# An antibody Fv against a bacterial four helix bundle protein

The starting design is an antibody Fv that lies across the helices of a bacterial four helix bundle protein, with both variable domains in contact. All structures and binding effects described here, however plausible, are computed and have not been measured.

Target: MVQKPKKLLNTHEDLEVYQIAFNLAMEIFELSKKFPGSEKYSLIDQIRRSSRSVCANLAEAWRRRRYKGSFLLRLNDAEAEAAESQVWLKFAVKCQYLDIETGRKLYGQYNKVLGLIVIMTNNADKWLLKTPKSPKP

Starting design: VH: EVQLVESGGGLIQPGGSLRLSCAASGLIVGHQDMHWVRQAPGKGLEWVSVLLETGSTYYADSVKGRFTISRNNSKNTLYLQMNSLRAEDTAIYYCARDMLDSLDSWGQGTLVTVSS VL: DIQMTQSPSSVSASVGDRVTITCRASQGINNFLAWYQQKPGKAPQLLIYAASHLQSGVPPRFSGSGSGTDFTLTITSLQPEDFASYYCQQSLRLSSWTFGGGTKVEIK

Predicted starting complex, target first:
Amino acid sequence: MVQKPKKLLNTHEDLEVYQIAFNLAMEIFELSKKFPGSEKYSLIDQIRRSSRSVCANLAEAWRRRRYKGSFLLRLNDAEAEAAESQVWLKFAVKCQYLDIETGRKLYGQYNKVLGLIVIMTNNADKWLLKTPKSPKP
Amino acid sequence: EVQLVESGGGLIQPGGSLRLSCAASGLIVGHQDMHWVRQAPGKGLEWVSVLLETGSTYYADSVKGRFTISRNNSKNTLYLQMNSLRAEDTAIYYCARDMLDSLDSWGQGTLVTVSS
Amino acid sequence: DIQMTQSPSSVSASVGDRVTITCRASQGINNFLAWYQQKPGKAPQLLIYAASHLQSGVPPRFSGSGSGTDFTLTITSLQPEDFASYYCQQSLRLSSWTFGGGTKVEIK
Repeated sequence: MVQKPKKLLNTHEDLEVYQIAFNLAMEIFELSKKFPGSEKYSLIDQIRRSSRSVCANLAEAWRRRRYKGSFLLRLNDAEAEAAESQVWLKFAVKCQYLDIETGRKLYGQYNKVLGLIVIMTNNADKWLLKTPKSPKP
Repeated sequence: EVQLVESGGGLIQPGGSLRLSCAASGLIVGHQDMHWVRQAPGKGLEWVSVLLETGSTYYADSVKGRFTISRNNSKNTLYLQMNSLRAEDTAIYYCARDMLDSLDSWGQGTLVTVSS
Repeated sequence: DIQMTQSPSSVSASVGDRVTITCRASQGINNFLAWYQQKPGKAPQLLIYAASHLQSGVPPRFSGSGSGTDFTLTITSLQPEDFASYYCQQSLRLSSWTFGGGTKVEIK
């Protein structure tokens, strides 16, 4: 059972969007083991790279919350990699490497990842770490 | 929950122009393949156009060169610019979200009537 | 373009009847076929995707079968809410989707 905890967000791993993206990357890793070997340095490489990059960019965005521009830039990169992962899922389904029911599930979970990133982007000020107020002369 | 709401339909004379809008909630238009489908009164469904998440567009032959599909990501809105309208373009126009080769979410449609 | 021939164009049936609707593609489309239901005055709704997979929330009395060129939608015990028009749709190529002509299911 997944509960909404009484939440103190200490690391990027506490983010719902990160947890979903990480599970997606791991599912893609396992599923892509069954893709044809001819795709090893193409579709397999690309979908593993992009799905993992979502996670990496979210982790970096979390660490850059002191600067709004840096935070938003990393969220934008995570968003782009999530959308790219959806493109690779479409190829996997159309090439029949992945059954359509599984493809629709993963695609839909990336829609949720994208939605959560957009919410964070639109509410960026709520995520920023405040700098200590300095005394004036 | 996904909601799609079309607007911009109306009565127009042949040769005129209209721009249809599809406001979306519960999905991000810029990250979906989005379609327009139309239905003439008393007739069946006719595919009109698609805008892929990648930005690529495709059109049915009957509207190619006259209609343009586009989006505004900041407004989360899909558009269909319809130029050089003809009587045979009279239809209810639906926007729909493509979920891996099937249209799993539809708006309620907006009526376009092209007549003198 | 891939032509989608749907038959019959209409069916008169009673509640409880088994209804079968067919759709034929002018060339092979693998399983890239969807079925839609449209009630009068309403937008279409997805019933079946990939020829045979039931969309979430669709009652199990609906089923789809077929591949290649010949496809069938079956309603195994017609209910009052099933009186509607039904459309098949092919999506083999991104550049040209086509719908069948539709089948109207009416009360006998």

Numbering runs sequentially along each chain, not by an antibody scheme, and binder residues are marked VH or VL.

In CDR-H3, VH Met99 and Leu100 rest against target Arg104 and Tyr107, while VH Asp101 pairs with target Lys94. To one side, CDR-H1 reaches target Glu79, Asn111 and Leu114. To the other, VL covers target Lys94, Ile100 and Arg104.

## The VL rim and the base of CDR-H3

The first round tries VL Asn30Ser in CDR-L1. Benchmarked against the starting design, it ranks about equally for predicted binding. The asparagine only grazes Gln96, in a target loop, whereas serine hydrogen-bonds to it. A bond at the rim may be worth little because water can serve the same partners. The starting sequence remains the working design.

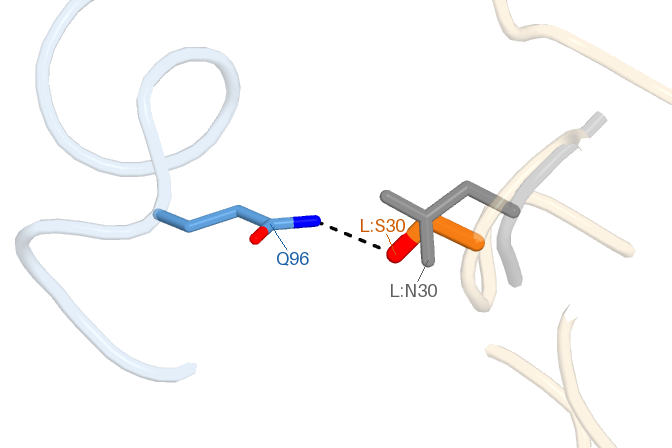
VL Asn30Ser beside target Gln96, with the old side chain gray, the new one orange and the target blue. Each close-up shows one of several predicted models, with close polar atoms joined by dashes; some don't hold up in repeat predictions, and the text doesn't count them.

Should the binder carry VH Asp104Gln, its predicted affinity falls sharply. This CDR-H3 aspartate hardly meets target Arg104, and the variant cannot be placed reliably, so contacts do not explain the loss. Its charge may complement the arginine at a distance, or it may support the loop's shape. The aspartate stays.

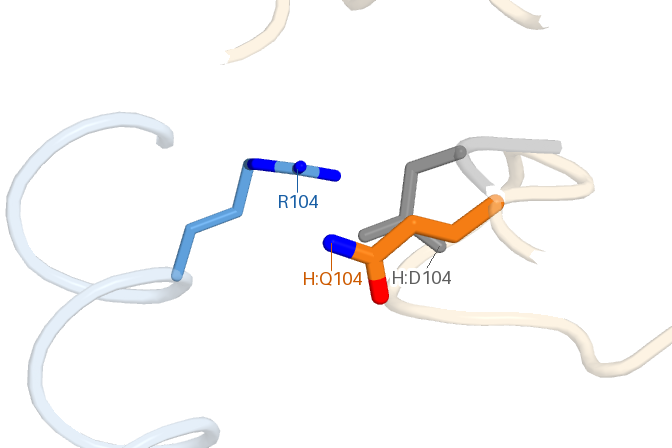
VH Asp104Gln with target Arg104.

For modelled binding, VL Leu92Val in CDR-L3 is essentially neutral. Either side chain merely brushes target Lys94, so there is probably little packing to lose. The hydrogen bond from VH Glu53 to target Tyr107 also disappears, at no evident cost. The replacement is not kept.

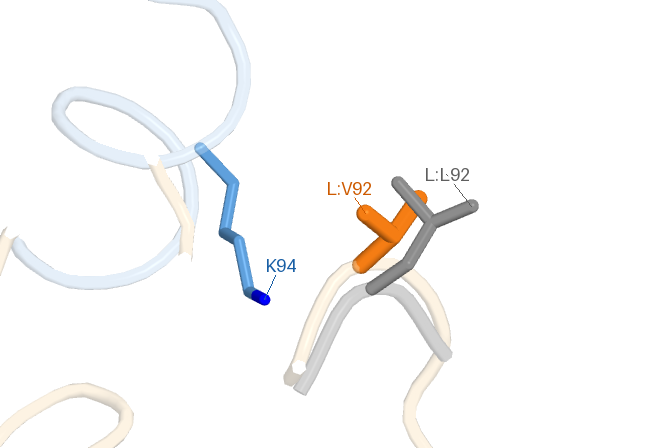
VL Leu92Val with target Lys94.

## CDR-H2 and CDR-H1

Next comes VH Glu53Asp, which ranks below the working design for predicted binding. The glutamate lies against target Val87 and hydrogen-bonds to target Tyr107. Aspartate keeps the charge but is one methylene shorter, which suggests that reach matters here, although there is no dependable model of the variant complex to check. Glutamate is retained.

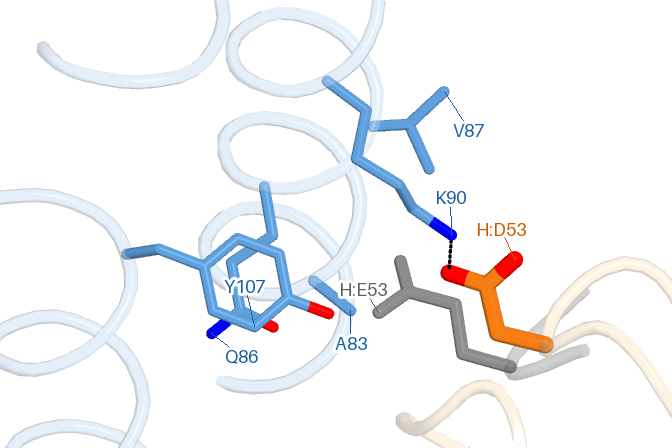
VH Glu53Asp among target Ala83, Gln86, Val87, Lys90 and Tyr107.

If the binder takes VH Gln32Tyr, its affinity is expected to drop steeply. The glutamine hydrogen-bonds to target Asn111, and with tyrosine the binding geometry becomes uncertain. A bulky, rigid ring plausibly cannot fit where a flexible amide does. The working design is unchanged.

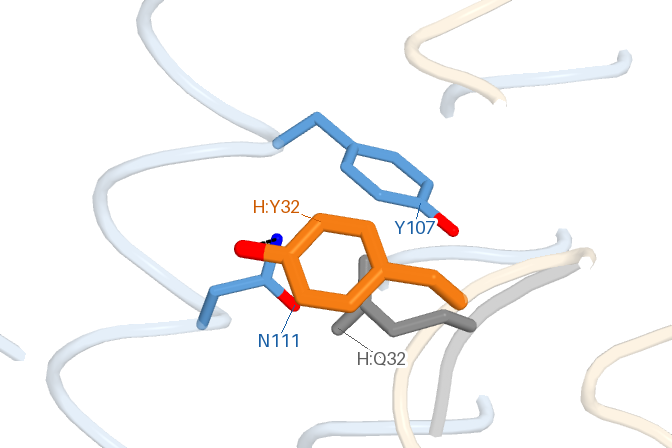
VH Gln32Tyr with target Tyr107 and Asn111.

## Around target Glu79 and Arg104

For predicted binding, the pairing of VH Gly30Arg with VL Gln55Glu is beneficial. The glycine has no lasting target contact, while arginine forms a salt bridge to target Glu79. In CDR-L2, glutamate turns a hydrogen bond with target Arg104 into a salt bridge.

Some contacts lapse: VH Ile28 leaves target Leu114, VH Glu53 loosens from target Val87, and VH Ser102 loses its hydrogen bond to target Arg104. Better charge matching presumably outweighs these, though this round cannot divide the credit. Both replacements enter the working design.

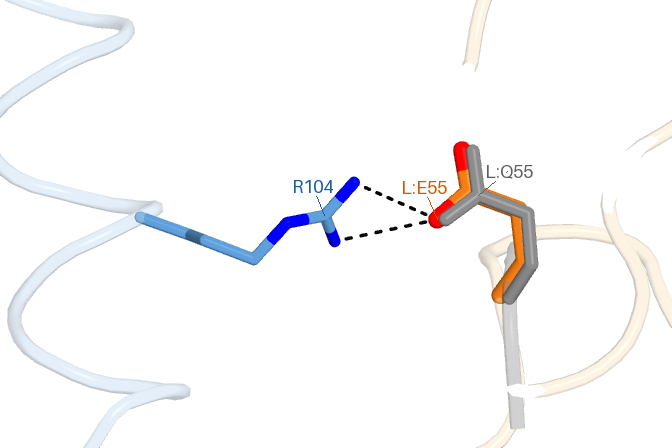
VL Gln55Glu with target Arg104.

The following round combines the reversion VL Glu55Gln with VL Leu94Lys, and it ranks about level with the new working design in computed binding. The bridge to target Arg104 becomes a hydrogen bond again, VH Ser102 regains its bond to that arginine, and VL His53 settles against target Ile100. Neither side chain at VL 94 holds a target contact.

This hints that VH Arg30 supplies much of the preceding gain, but the added lysine prevents a clean comparison. The working design keeps VL Glu55 and Leu94.

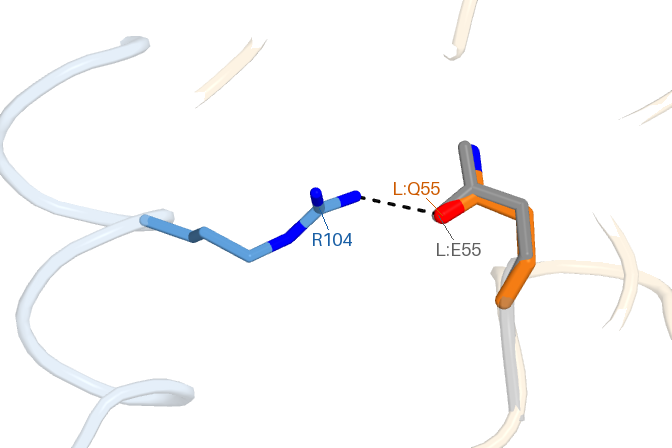
VL Glu55Gln with target Arg104.

Should the binder carry both VL Tyr49Leu and VL Glu55Val, its modelled affinity falls. At framework position VL 49, leucine still touches target Ile100 and Arg104, as tyrosine does, but the valine gives up the salt bridge and finds no steady partner.

Hydrogen bonds appear from VH Ser102 to target Arg104, VL Asn30 to target Gln96, and the VL Leu92 backbone to target Lys94, yet they do not compensate. The cost could come from losing the ring, the polar partner for the arginine, or both. Neither replacement is kept.

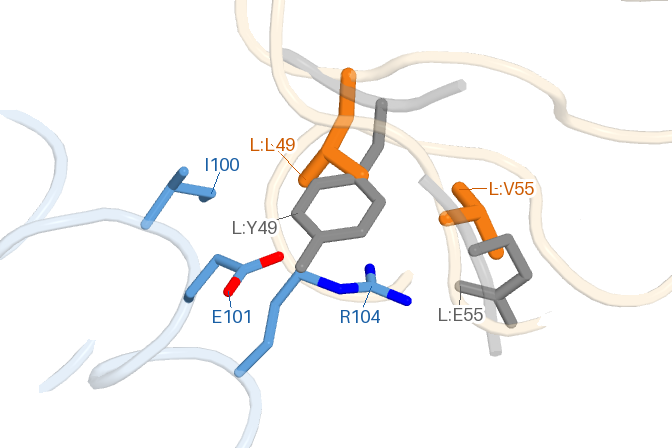
VL Tyr49Leu and Glu55Val with target Ile100, Glu101 and Arg104.

## The surface around target Lys90 and Tyr107

For predicted binding, VH Leu100Asp is severely detrimental. In the working design, this leucine nestles among target Lys90, Ile100, Gly103, Arg104 and Tyr107, whereas the variant has no trustworthy placement. The basic neighbours might seem to invite an acid, but lysine and arginine also have long nonpolar stems. Aspartate probably sacrifices packing against them and pays to shed its water. Leucine stays.

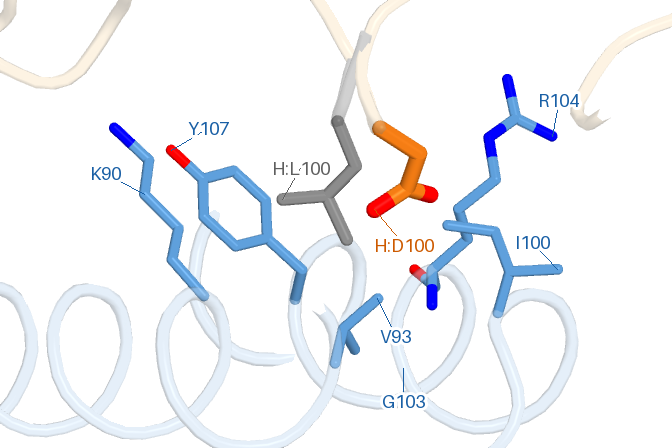
VH Leu100Asp, laid onto the earlier design's pose, among target Lys90, Val93, Ile100, Gly103, Arg104 and Tyr107.

Set against the working design, VH Glu53Arg ranks higher for predicted binding. By now the glutamate only skims target Val87 and Lys90. Arginine lies along target Gln86 and hydrogen-bonds to it, to target Tyr107 and to the backbone of target Ala83. Elsewhere, VH Ser102 bonds to target Arg104 and VL His53 meets target Ile100, while VH Leu100 slips off target Gly103.

Taken with the aspartate result, this suggests that the site rewards a long side chain able to donate hydrogen bonds. The arginine is carried forward.

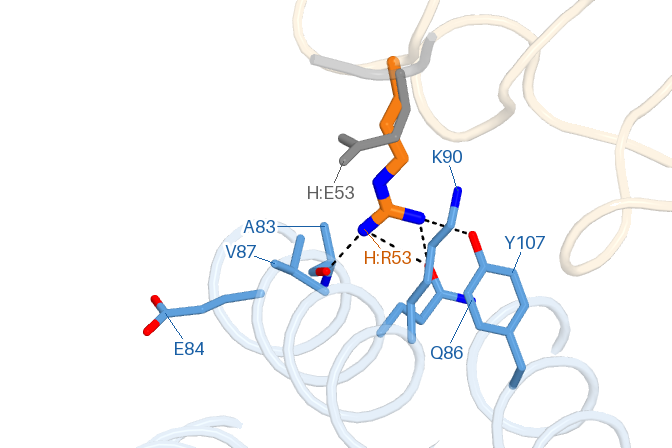
VH Glu53Arg among target Ala83, Glu84, Gln86, Val87, Lys90 and Tyr107.

## The VL face

With VL Tyr49Asp, the binder's affinity is expected to fall a long way. Tyrosine's packing against target Ile100 and Arg104 is exchanged for a salt bridge to that arginine, and VH Asp101 gains a bridge to target Lys90. Evidently, added ion pairs are no guarantee. The ring's broad surface is probably worth more, and nearby target Glu101 may disfavor another acid. Tyrosine is retained.

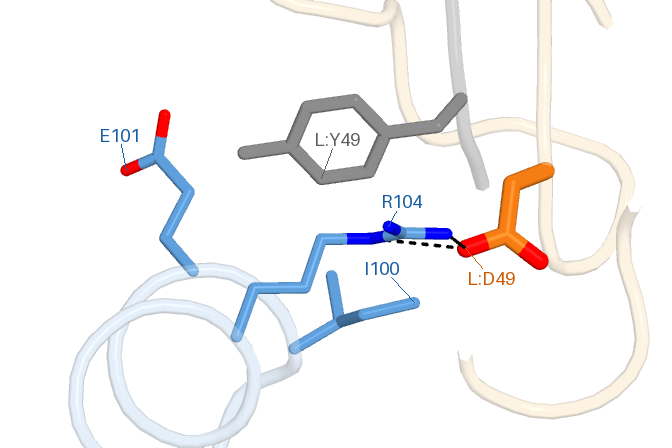
VL Tyr49Asp with target Ile100, Glu101 and Arg104.

For computed binding, VL Phe32Tyr in CDR-L1 is beneficial. Both rings lean on target Lys94 and no new contact appears, so the reason is not visible. The hydroxyl may simply suit a polar edge while the ring preserves the packing. This replacement joins the working design.

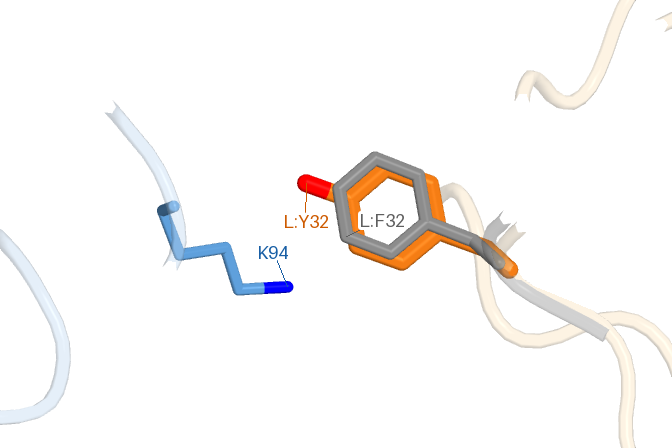
VL Phe32Tyr with target Lys94.

Compared with that design, the variant combining VH Asp104Ile and VL Tyr49Arg ranks far lower for predicted binding. It removes the aspartate that sits just within reach of target Arg104 and the ring covering target Ile100 and Arg104, and no reliable complex emerges. Added positive charge near the target arginine may contribute. Each position has already proved sensitive alone, so neither takes sole blame, and both replacements are dropped.

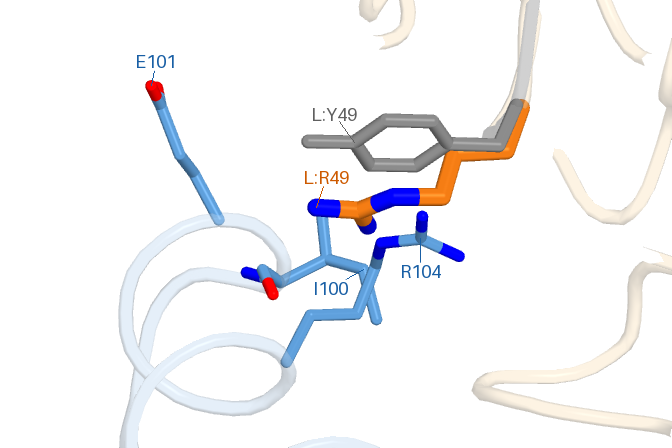
VL Tyr49Arg, laid onto the earlier design's pose, with target Ile100, Glu101 and Arg104.

Should the binder carry VL Asn30Gln, its predicted affinity holds roughly steady. Asparagine's glancing touch on target Gln96 gives way to no persistent contact. As with serine, this rim position seems to contribute little, and asparagine remains.

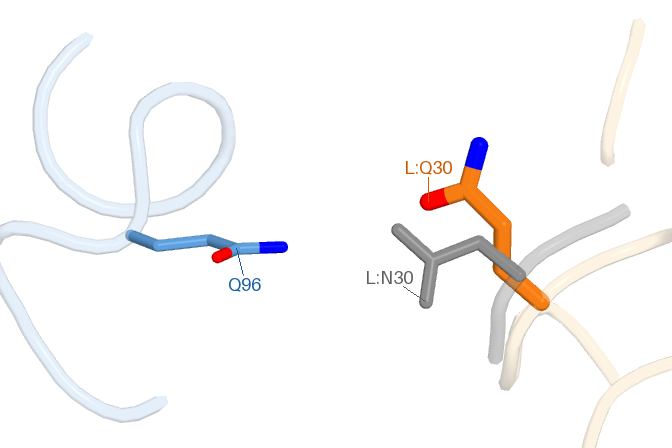
VL Asn30Gln with target Gln96.

## The interface as a whole

The best design carries VH Gly30Arg, VH Glu53Arg, VL Phe32Tyr and VL Gln55Glu. It ranks far above the start for predicted binding, and its interface is modelled with confidence.

Final design: VH: EVQLVESGGGLIQPGGSLRLSCAASGLIVRHQDMHWVRQAPGKGLEWVSVLLRTGSTYYADSVKGRFTISRNNSKNTLYLQMNSLRAEDTAIYYCARDMLDSLDSWGQGTLVTVSS VL: DIQMTQSPSSVSASVGDRVTITCRASQGINNYLAWYQQKPGKAPQLLIYAASHLESGVPPRFSGSGSGTDFTLTITSLQPEDFASYYCQQSLRLSSWTFGGGTKVEIK

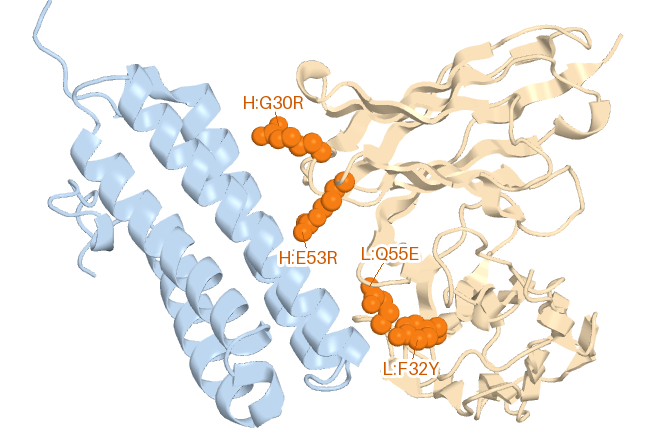
The whole final complex, with the target pale blue, the binder pale orange and side chains that differ from the start as orange spheres.

The predictions favor a binder that covers target Ile100, Arg104 and Tyr107 with nonpolar surface, using leucine at VH 100 and an aromatic ring at VL 49. Around that centre they favor long, well-matched polar side chains: arginine at VH 53 for target Gln86 and the Ala83 backbone, and probably arginine at VH 30 for target Glu79. Tyrosine is preferred to phenylalanine at VL 32, against target Lys94, while either glutamate or glutamine appears serviceable at VL 55.

They also favor keeping VH Gln32 for target Asn111, and VH Asp104 despite its scant contact. They disfavor an acid at VH 100 or VL 49, a shortened side chain at VH 53 and a bulky ring at VH 32. Conservative replacements at VL 30 and VL 92 are predicted to change little.